# Shaping a minibinder against a Bernardetia cyclic nucleotide-binding domain

The target is a cyclic nucleotide-binding domain-containing protein from an unclassified Bernardetia, and the sequence used here may be just one domain of it. The binder is a helical miniprotein of 71 residues.

Target sequence: MWNPFARKYSSQDKKLMDFLRKMLIFSCLTDEELMVFLPNLYLRNYSKDEIVFFRNDPSQALYMVKSGQIRLDLDVGERFEELGKVTKGEFFGENCLVQGTHRLYNAICCDAVTELYILPLANILEIFEEYPRIKSKIYEMMSQNQQEYIQNIFNAYRDSFGIFELSHSYFKGENKNNHIIE

Starting binder: MIDLEKEVDKVFEGLDEEPDEVQRRSLLSQLDVYLISLSIEQLIARARRAGPEAQYYFEKVLKEKEEREER

Predicted structure:
């Protein structure tokens, strides 16, 4: 009999692994490495306008959208500015991977029902302790993810304010004597 | 490593300060994350020394974790 490797993965497990693999931070993990995360995923339902976290809360988990939408907001004075939305198959809250951080924005449910998978930071850190290769791969992908965010911010700023405004904001600290460059 | 017991204690200290409903929901969301991180043994031990109000949250997560292991 030729199949010395009994089927390891149920249909449900394969579906969850495929869901995770589409996300950049999990995209370079093998099937065996993804299986390590599956027992640590917890599904939670949220109603419209429920708060997942506020800006400045401790960063304690990674969240992945199974269904529905999350609105990311930033409080500007006494009003909120929408930064964007997170939809099915996307993730947010990954700043938890930098320990000791606090949430950078508010995360609020938009739809009547939003389903999130929660992956607690404590569980991630236990995985990283046991599997250093998983840790290395996740942080490499996190670096790429954050580079994409930075590029998107620069593109949006340039489109809104032009290159001269970006230069003023980006290099402001280089001119301590308030020298005017003409 | 995160000291989960200490983080749980911090959440209950925050709840004891009688936060408004919005802050209370945020604290309970944080609590859920910490409780699902605890082992069944840790949940049982912590629940035994919790007051009646807190026991509801521990028992809810404990039931969920036990059901997951039975599958």
């Amino acid at each position: 009999m030729w199949n010395p490797f009994a089927r390891k993965y149920s249909s449900q497990d394969k579906k969850l692994m495929d869901f995770l693999r589409k996300m950049l931070i999990f995209s370079c993990l093998t099937d065996e490495e993804l299986m390590v995360f599956l027992p640590n995923l917890y599904l939670r339902n949220y109603s419209k306008d429920e708060i997942v976290f506020f800006r400045n809360d401790p960063s304690q988990a990674l969240y992945m959208v199974k269904s529905g939408q999350i609105r990311l907001d930033l409080d500007v004075g006494e009003r909120f500015e929408e930064l964007g939305k997170v939809t099915k198959g996307e993730f947010f809250g990954e700043n938890c991977l930098v320990q000791g951080t606090h949430r950078l924005y508010n995360a609020i449910c938009c739809d009547a029902v939003t389903e999130l998978y929660i992956l607690p930071l404590a569980n991630i850190l236990e995985i990283f302790e046991e599997y250093p290769r998983i840790k290395s791969k996740i942080y490499e992908m996190m670096s790429q993810n954050q580079q994409e965010y930075i590029q998107n911010i620069f593109n949006a700023y340039r489109d809104s304010f032009g290159i001269f405004e970006l230069s003023h904001s980006y290099f402001k600290g280089e001119n301590k004597n308030n020298h005017i460059i003409e | 490593m995160i000291d989960l017991e200490k983080e749980v204690d911090k959440v209950f200290e925050g709840l004891d300060e009688e936060p408004d409903e919005v802050q209370r929901r945020s604290l309970l969301s944080q609590l859920d994350v910490y409780l699902i991180s605890l082992s069944i043994e840790q949940l049982i031990a912590r629940a035994r020394r919790a007051g009646p109000e807190a026991q509801y949250y521990f028992e809810k997560v404990l039931k969920e974790k036990e059901e997951r292991e039975e599958r």

The site spans strands, loops and helices of the target. Strands supply Tyr42, Arg44, Ala61, Tyr63, Ile118 and Pro120; loops supply Ile51, Phe54, Asp57, Pro58 and Gln60; and a helix supplies Leu121, Ala122, Asn123 and Leu125.

Nothing here rests on measured affinity: all structures and rankings are computed predictions. Each design makes two substitutions in the binder and is compared with the current lead, initially the starting sequence. A pair shares one outcome, so explanations involving either member are inferences.

## Helices 2 and 4 across the site

The first design changes valine 22 to isoleucine and lysine 65 to tryptophan. It ranks far lower than the start. Isoleucine rests against the target's Phe54 just as valine does. Tryptophan, however, finds no stable partner where lysine hydrogen-bonds to the target's Tyr42, and the binder's Glu64 also slips off that ring. The disruption around Tyr42 is the likelier cause.

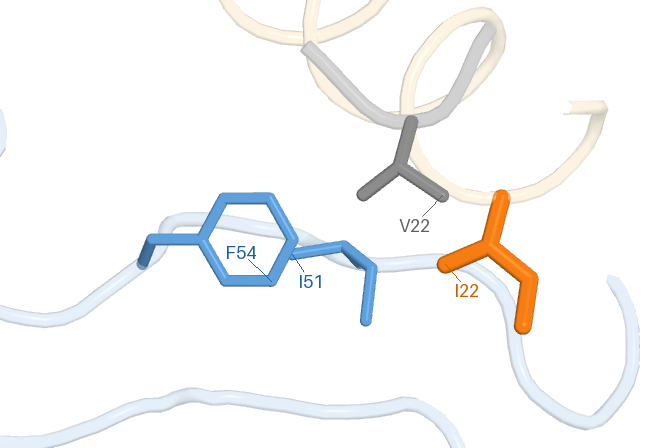
Valine 22 to isoleucine beside the target's Ile51 and Phe54, with the old side chain gray, the new one orange and target residues blue. Dashes in these pictures mark polar contacts in a single prediction; the discussion ignores those that don't recur across predictions.

Changing valine 33 to isoleucine and glutamate 64 to leucine also ranks far lower. Isoleucine adds the target's Tyr63 and Ile118 to valine's contacts with Gln60 and Ala61, although the binder's Ile36 loses Pro120. Leucine still lies against the target's Tyr42 but has no charge to continue glutamate's salt bridge with Arg44. Extra nonpolar contact apparently cannot make up for these losses.

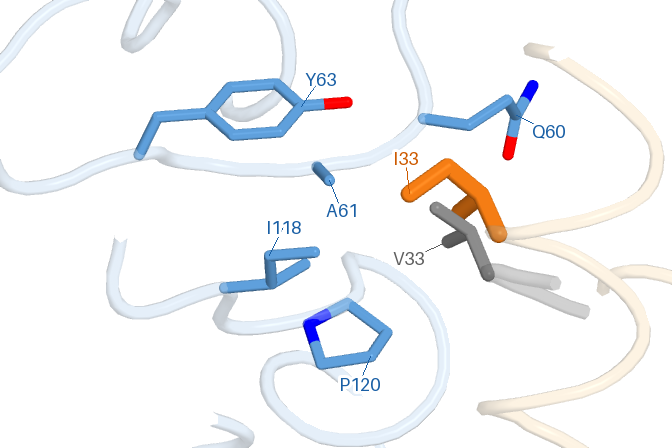
Valine 33 to isoleucine, with the target's Gln60, Ala61, Tyr63, Ile118 and Pro120.

With serine 26 to arginine and glutamate 64 to phenylalanine, the design falls far below the current lead. Arginine keeps serine's contact with the target's Phe54 and adds a salt bridge to Asp57. Phenylalanine meets the target's Leu41 and Tyr42, but the Arg44 salt bridge disappears, as do the contacts of the binder's Lys65 and Arg68 with Tyr42. Salt bridges at different places do not seem interchangeable.

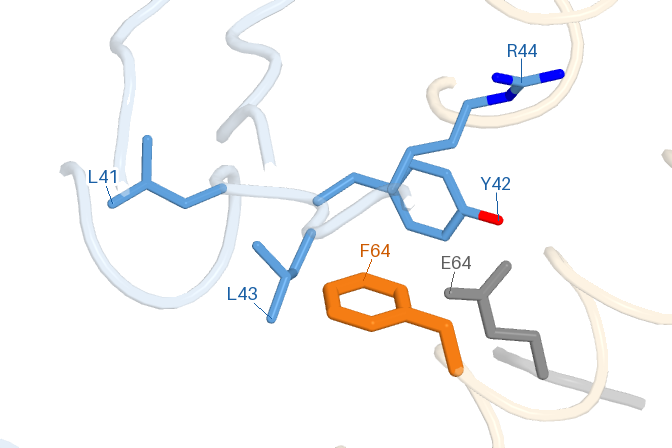
Glutamate 64 to phenylalanine near the target's Leu41, Tyr42, Leu43 and Arg44.

## The face of helix 2

Next come serine 29 to leucine and serine 37 to arginine, and the result ranks far lower. In the current lead, Ser29 only grazes the target's Tyr46 and Val52, while Ser37 sits at the edge of Pro120, Ala122 and Asn123. The variant cannot be placed reliably on the target, so its contacts offer no explanation.

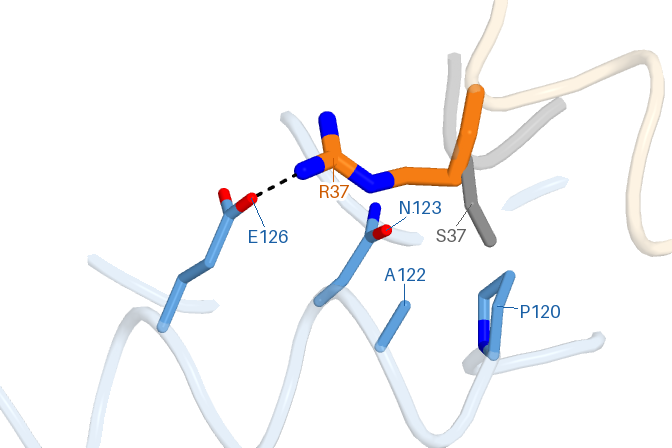
Serine 37 to arginine, with the target's Pro120, Ala122, Asn123 and Glu126.

A design carrying glutamine 30 to leucine and aspartate 32 to methionine ranks lower. Leucine settles against the target's Pro58 and Gln60, where glutamine only brushes the loop. Methionine touches the target's Arg44 but gives up aspartate's salt bridge, and the binder's positive Lys60 now lies near that arginine. Leaving Arg44 with less opposing charge plausibly costs more than leucine gains.

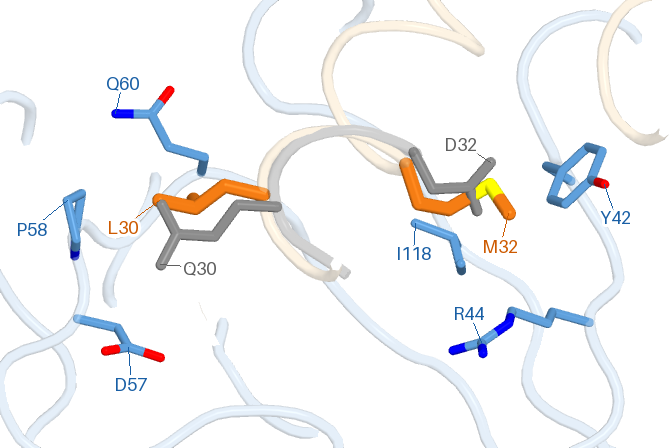
Glutamine 30 to leucine and aspartate 32 to methionine, with target residues including Arg44, Pro58 and Gln60.

Valine 22 to lysine, paired with serine 29 to asparagine, ranks higher, and this design becomes the current lead. Asparagine reaches farther than serine and hydrogen-bonds to the backbone of the target's Ile51. Lysine makes only glancing contact with the target's Phe54, but the binder's Gln23 now leans on that ring. The new hydrogen bond is a plausible source of the gain, though lysine may contribute.

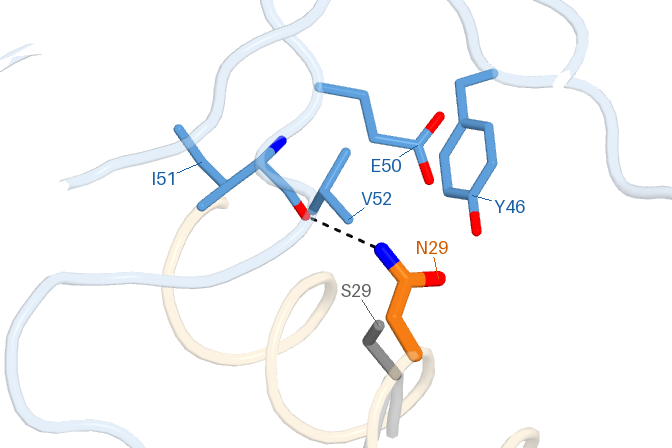
Serine 29 to asparagine beside the target's Tyr46, Glu50, Ile51 and Val52.

The following design changes serine 26 to isoleucine and valine 33 to serine, and it ranks lower. In the current lead, Ser26 hydrogen-bonds to the target's Asp57; isoleucine cannot, and instead touches Ile51 and Phe54. At position 33, serine offers a hydrogen bond to the target's Gln60 in place of valine's nonpolar fit against Gln60, Ala61, Ile118 and Pro120. The binder shifts, and its Ile2 leaves the target helix, suggesting that these central residues help set its orientation.

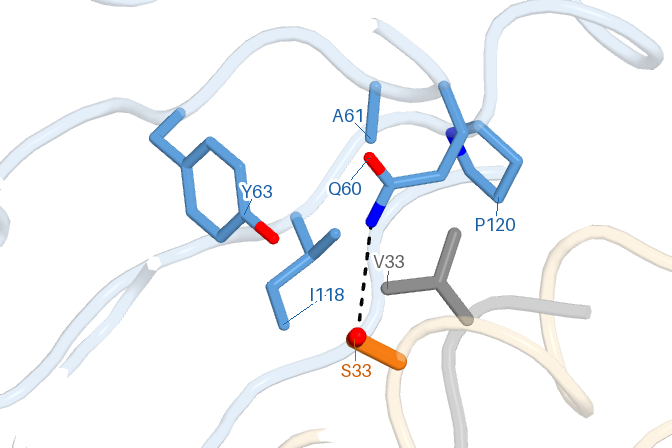
Valine 33 to serine, with the target's Gln60, Ala61, Ile118 and Pro120.

Combining serine 26 to leucine with isoleucine 36 to glutamate yields a far lower rank. No trustworthy bound arrangement emerges, so only the original contacts offer clues. Leucine lacks the hydroxyl that bonds to the target's Asp57, and glutamate puts a charge where isoleucine lies against the target's Tyr42 and Pro120. Burying that charge would probably be costly.

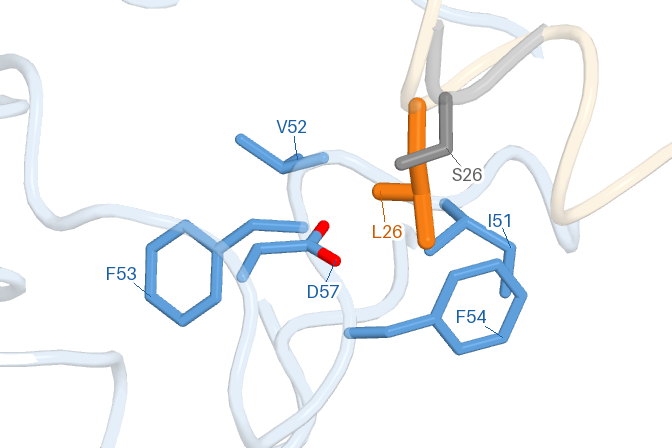
Serine 26 to leucine, laid onto the earlier design's pose near the target's Ile51, Phe54 and Asp57.

## The N-terminal segment and the target's loops

Leucine 4 to methionine together with glutamine 30 to histidine ranks lower. Methionine fails to hold leucine's contact with the target's Ala122, and the binder's Ile2 loses Ala122 and Leu125. Histidine touches the target's Gln60 but drops the hydrogen bond that glutamine makes to Asp57 in the current lead. Either loss could matter.

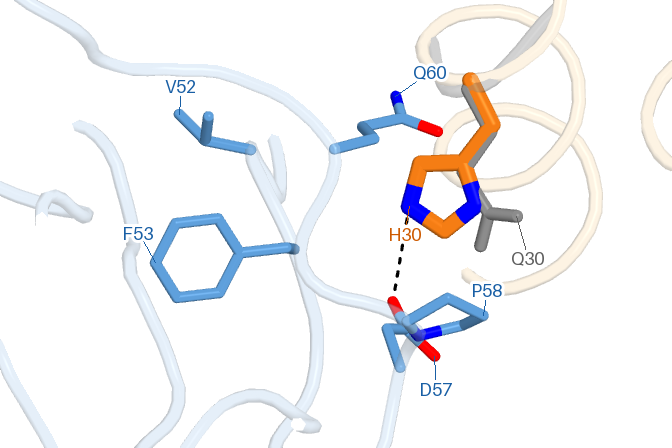
Glutamine 30 to histidine near the target's Asp57, Pro58 and Gln60.

When the substitutions are leucine 4 to phenylalanine and asparagine 29 to tyrosine, the design ranks far lower. Phenylalanine keeps the contact with the target's Ala122, but the binder's Ile2 again leaves Ala122 and Leu125. Tyrosine lies against the target's Tyr46 and Glu50 and hydrogen-bonds to the latter, abandoning the Ile51 backbone. A compact amide may suit this spot better than a large ring.

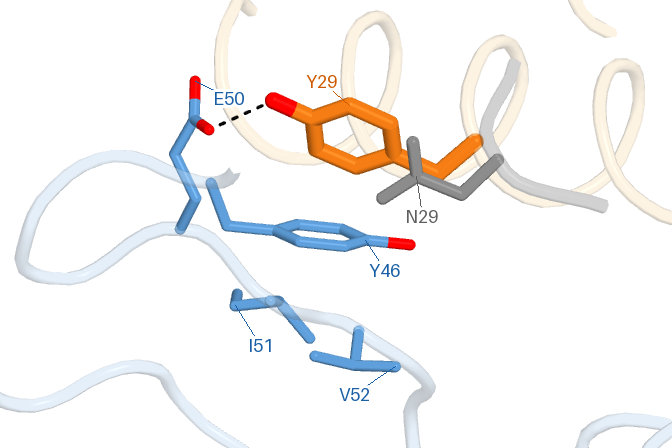
Asparagine 29 to tyrosine among the target's Tyr46, Glu50, Ile51 and Val52.

Changing lysine 22 to glutamate and lysine 65 to isoleucine lowers the rank. Glutamate makes fuller contact with the target's Phe54 than lysine does, while isoleucine loses the hydrogen bond to Tyr42 and gains nothing steady. This echoes the tryptophan at position 65, although the charge reversal at 22 could also play a part.

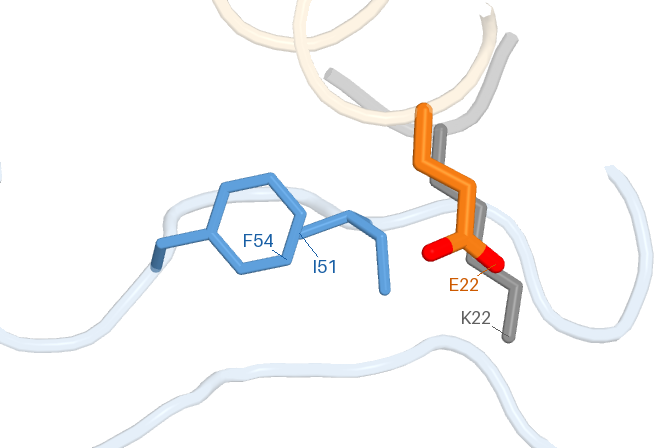
Lysine 22 to glutamate beside the target's Ile51 and Phe54.

## The target's strands and the binder's scaffold

Valine 11 to isoleucine and isoleucine 36 to methionine produce a design that ranks higher and takes over as the current lead. Neither residue at position 11 has a lasting target contact. Methionine retains the target's Tyr42 and Pro120, extends to Arg44 and Ile118, and forms a hydrogen bond to Tyr42 through its backbone. The binder's Ser37 bonds to the target's Asn123, while its Val33 loses Ala61 and Ile118. A long, flexible side chain may fill this surface better, though an internal effect of Ile11 remains possible.

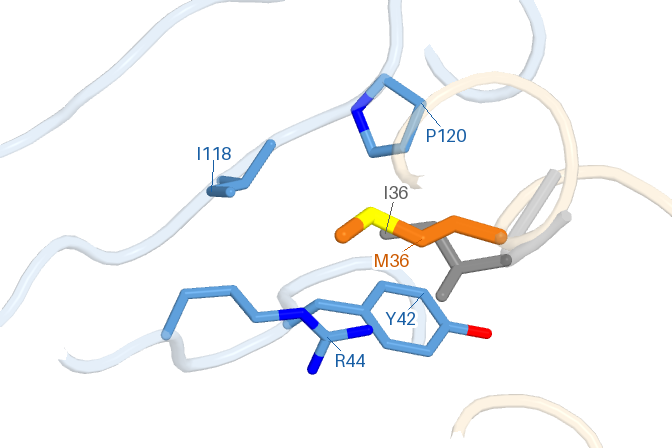
Isoleucine 36 to methionine, with the target's Tyr42, Arg44, Ile118 and Pro120.

A design with methionine 1 to aspartate and valine 33 to tyrosine ranks lower. Tyrosine reaches well beyond valine, touching the target's Ala61 and Ile118 and hydrogen-bonding to Tyr63 and Arg103. But where methionine lies along the target's Leu125 and Glu129, aspartate sets one negative charge beside another. The binder's Ile2 and Leu4 lose contacts with the target helix too, which may outweigh tyrosine's additions.

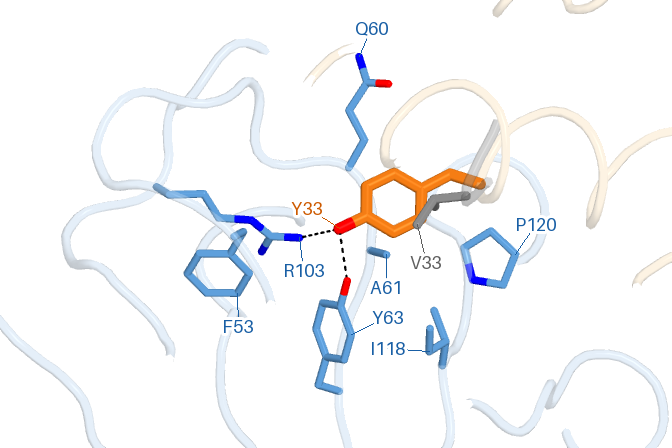
Valine 33 to tyrosine among target residues including Gln60, Tyr63, Arg103 and Ile118.

Leucine 4 to phenylalanine appears again, now with glutamate 64 to arginine, and the design ranks far lower. Phenylalanine stays on the target's Ala122, which the binder's Ile2 loses. Arginine gives up glutamate's contacts with the target's Tyr42 and Arg44 and merely skims Leu43. Replacing attraction to Arg44 with a like charge is a probable contributor.

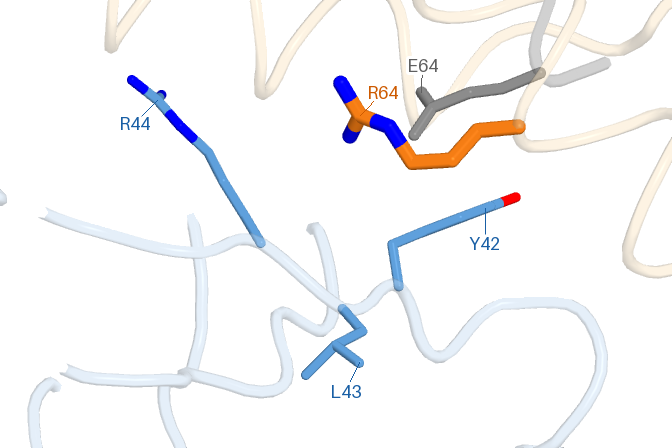
Glutamate 64 to arginine near the target's Tyr42, Leu43 and Arg44.

The pair phenylalanine 12 to leucine and serine 39 to threonine ranks higher, so both are carried into the current lead. Neither position, one in helix 1 and one in a loop, steadily touches the target before or after, and the binder's Met1 loses the target's Leu125. The contacts do not explain the gain; a change within the binder's own fold is one possibility.

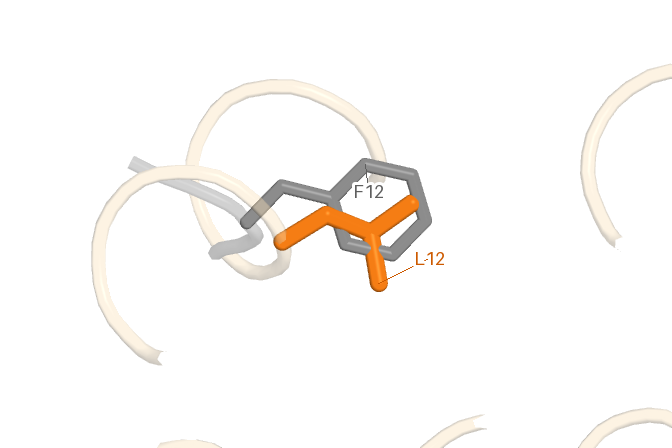
Phenylalanine 12 to leucine, with no target residue close enough to be drawn.

## Around the target's Gln60 and Tyr42

Glutamine 30 to tryptophan, combined with arginine 68 to glutamate, ranks lower. Glutamine now lies against the target's Pro58 and Gln60, with a hydrogen bond from its backbone to Gln60; tryptophan touches Asp57 and Pro58 instead. Glutamate contacts the target's Pro39 but cannot donate arginine's hydrogen bonds to the Pro39 and Leu41 backbone, and it loses Tyr42. Both substitutions thus remove polar links that may steady the complex.

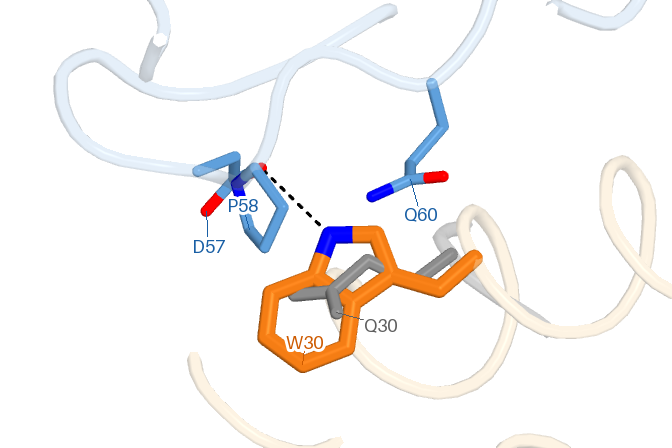
Glutamine 30 to tryptophan beside the target's Asp57, Pro58 and Gln60.

With glutamine 30 to tyrosine and valine 33 to histidine, the rank is far lower. Tyrosine keeps the bond to the target's Gln60, spreads onto Phe53 and Asp57, and hydrogen-bonds to the Pro58 backbone. Histidine trades valine's Gln60 contact for the target's Tyr63 and Ile118. Meanwhile the binder's Lys22 and Arg25 come off the target's Phe54. The rings may disturb how helix 2 sits, but the contacts do not clearly account for so large a drop.

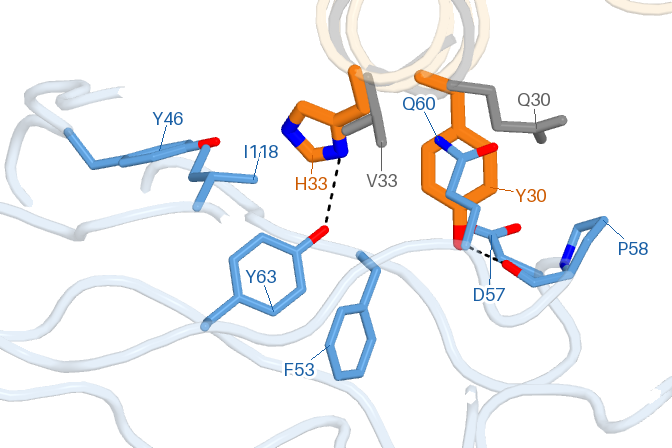
Glutamine 30 to tyrosine and valine 33 to histidine, with target residues including Asp57, Pro58, Gln60, Tyr63 and Ile118.

Valine 61 to phenylalanine and glutamate 64 to histidine give a design that ranks far lower. Valine only borders the target's Arg44, and phenylalanine finds no stable contact. Histidine keeps neither glutamate's salt bridge nor its contact with the target's Tyr42, and the binder's Met36 and Lys60 also part from Arg44. Once more, losing the acid at position 64 accompanies a steep fall.

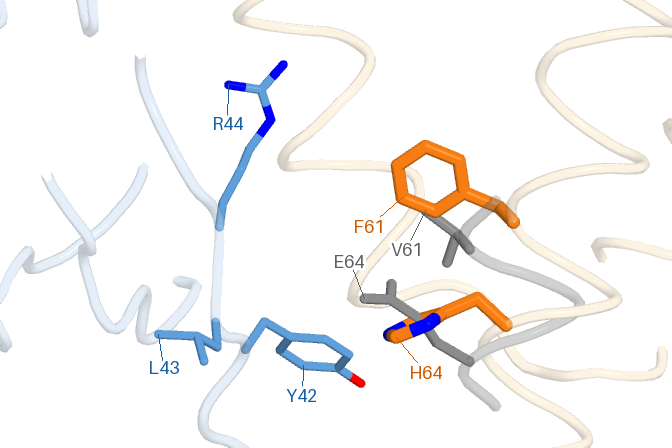
Glutamate 64 to histidine and valine 61 to phenylalanine near the target's Tyr42, Leu43 and Arg44.

## The resulting complex

The best design carries valine 11 to isoleucine, phenylalanine 12 to leucine, valine 22 to lysine, serine 29 to asparagine, isoleucine 36 to methionine and serine 39 to threonine. It ranks far higher than the start, and its interface is predicted with confidence.

Final binder: MIDLEKEVDKILEGLDEEPDEKQRRSLLNQLDVYLMSLTIEQLIARARRAGPEAQYYFEKVLKEKEEREER

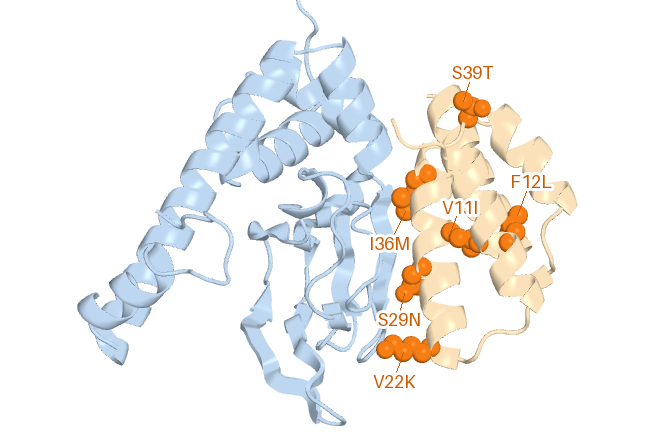
The whole final complex, with the target pale blue, the binder pale orange and side chains that differ from the start as orange spheres.

## What this target wants

The predictions most consistently favor preserving the contacts around the target's Tyr42 and Arg44. Every design that replaces the binder's Glu64 ranks far lower. Asp32 supplies another salt bridge to Arg44, while Lys65 and Arg68 provide long hydrogen-bond donors for Tyr42 and the nearby backbone.

Along the binder's helix 2, they favor flexible, nonpolar methionine at 36, compact valine at 33 and modest polar residues elsewhere: Ser26 for the target's Asp57, Asn29 for the Ile51 backbone and Gln30 for Pro58 and Gln60. The binder's Lys22 and Arg25 lie against the target's Phe54, and its nonpolar Ile2 and Leu4 cover the target helix around Ala122.

The changes to avoid, on these predictions, are removing the acids that face the target's Arg44, placing an acid at binder position 1 or 36, and putting aromatic rings at 29, 30 or 33, even when they add contacts. Because the substitutions come in pairs, each preference remains an inference.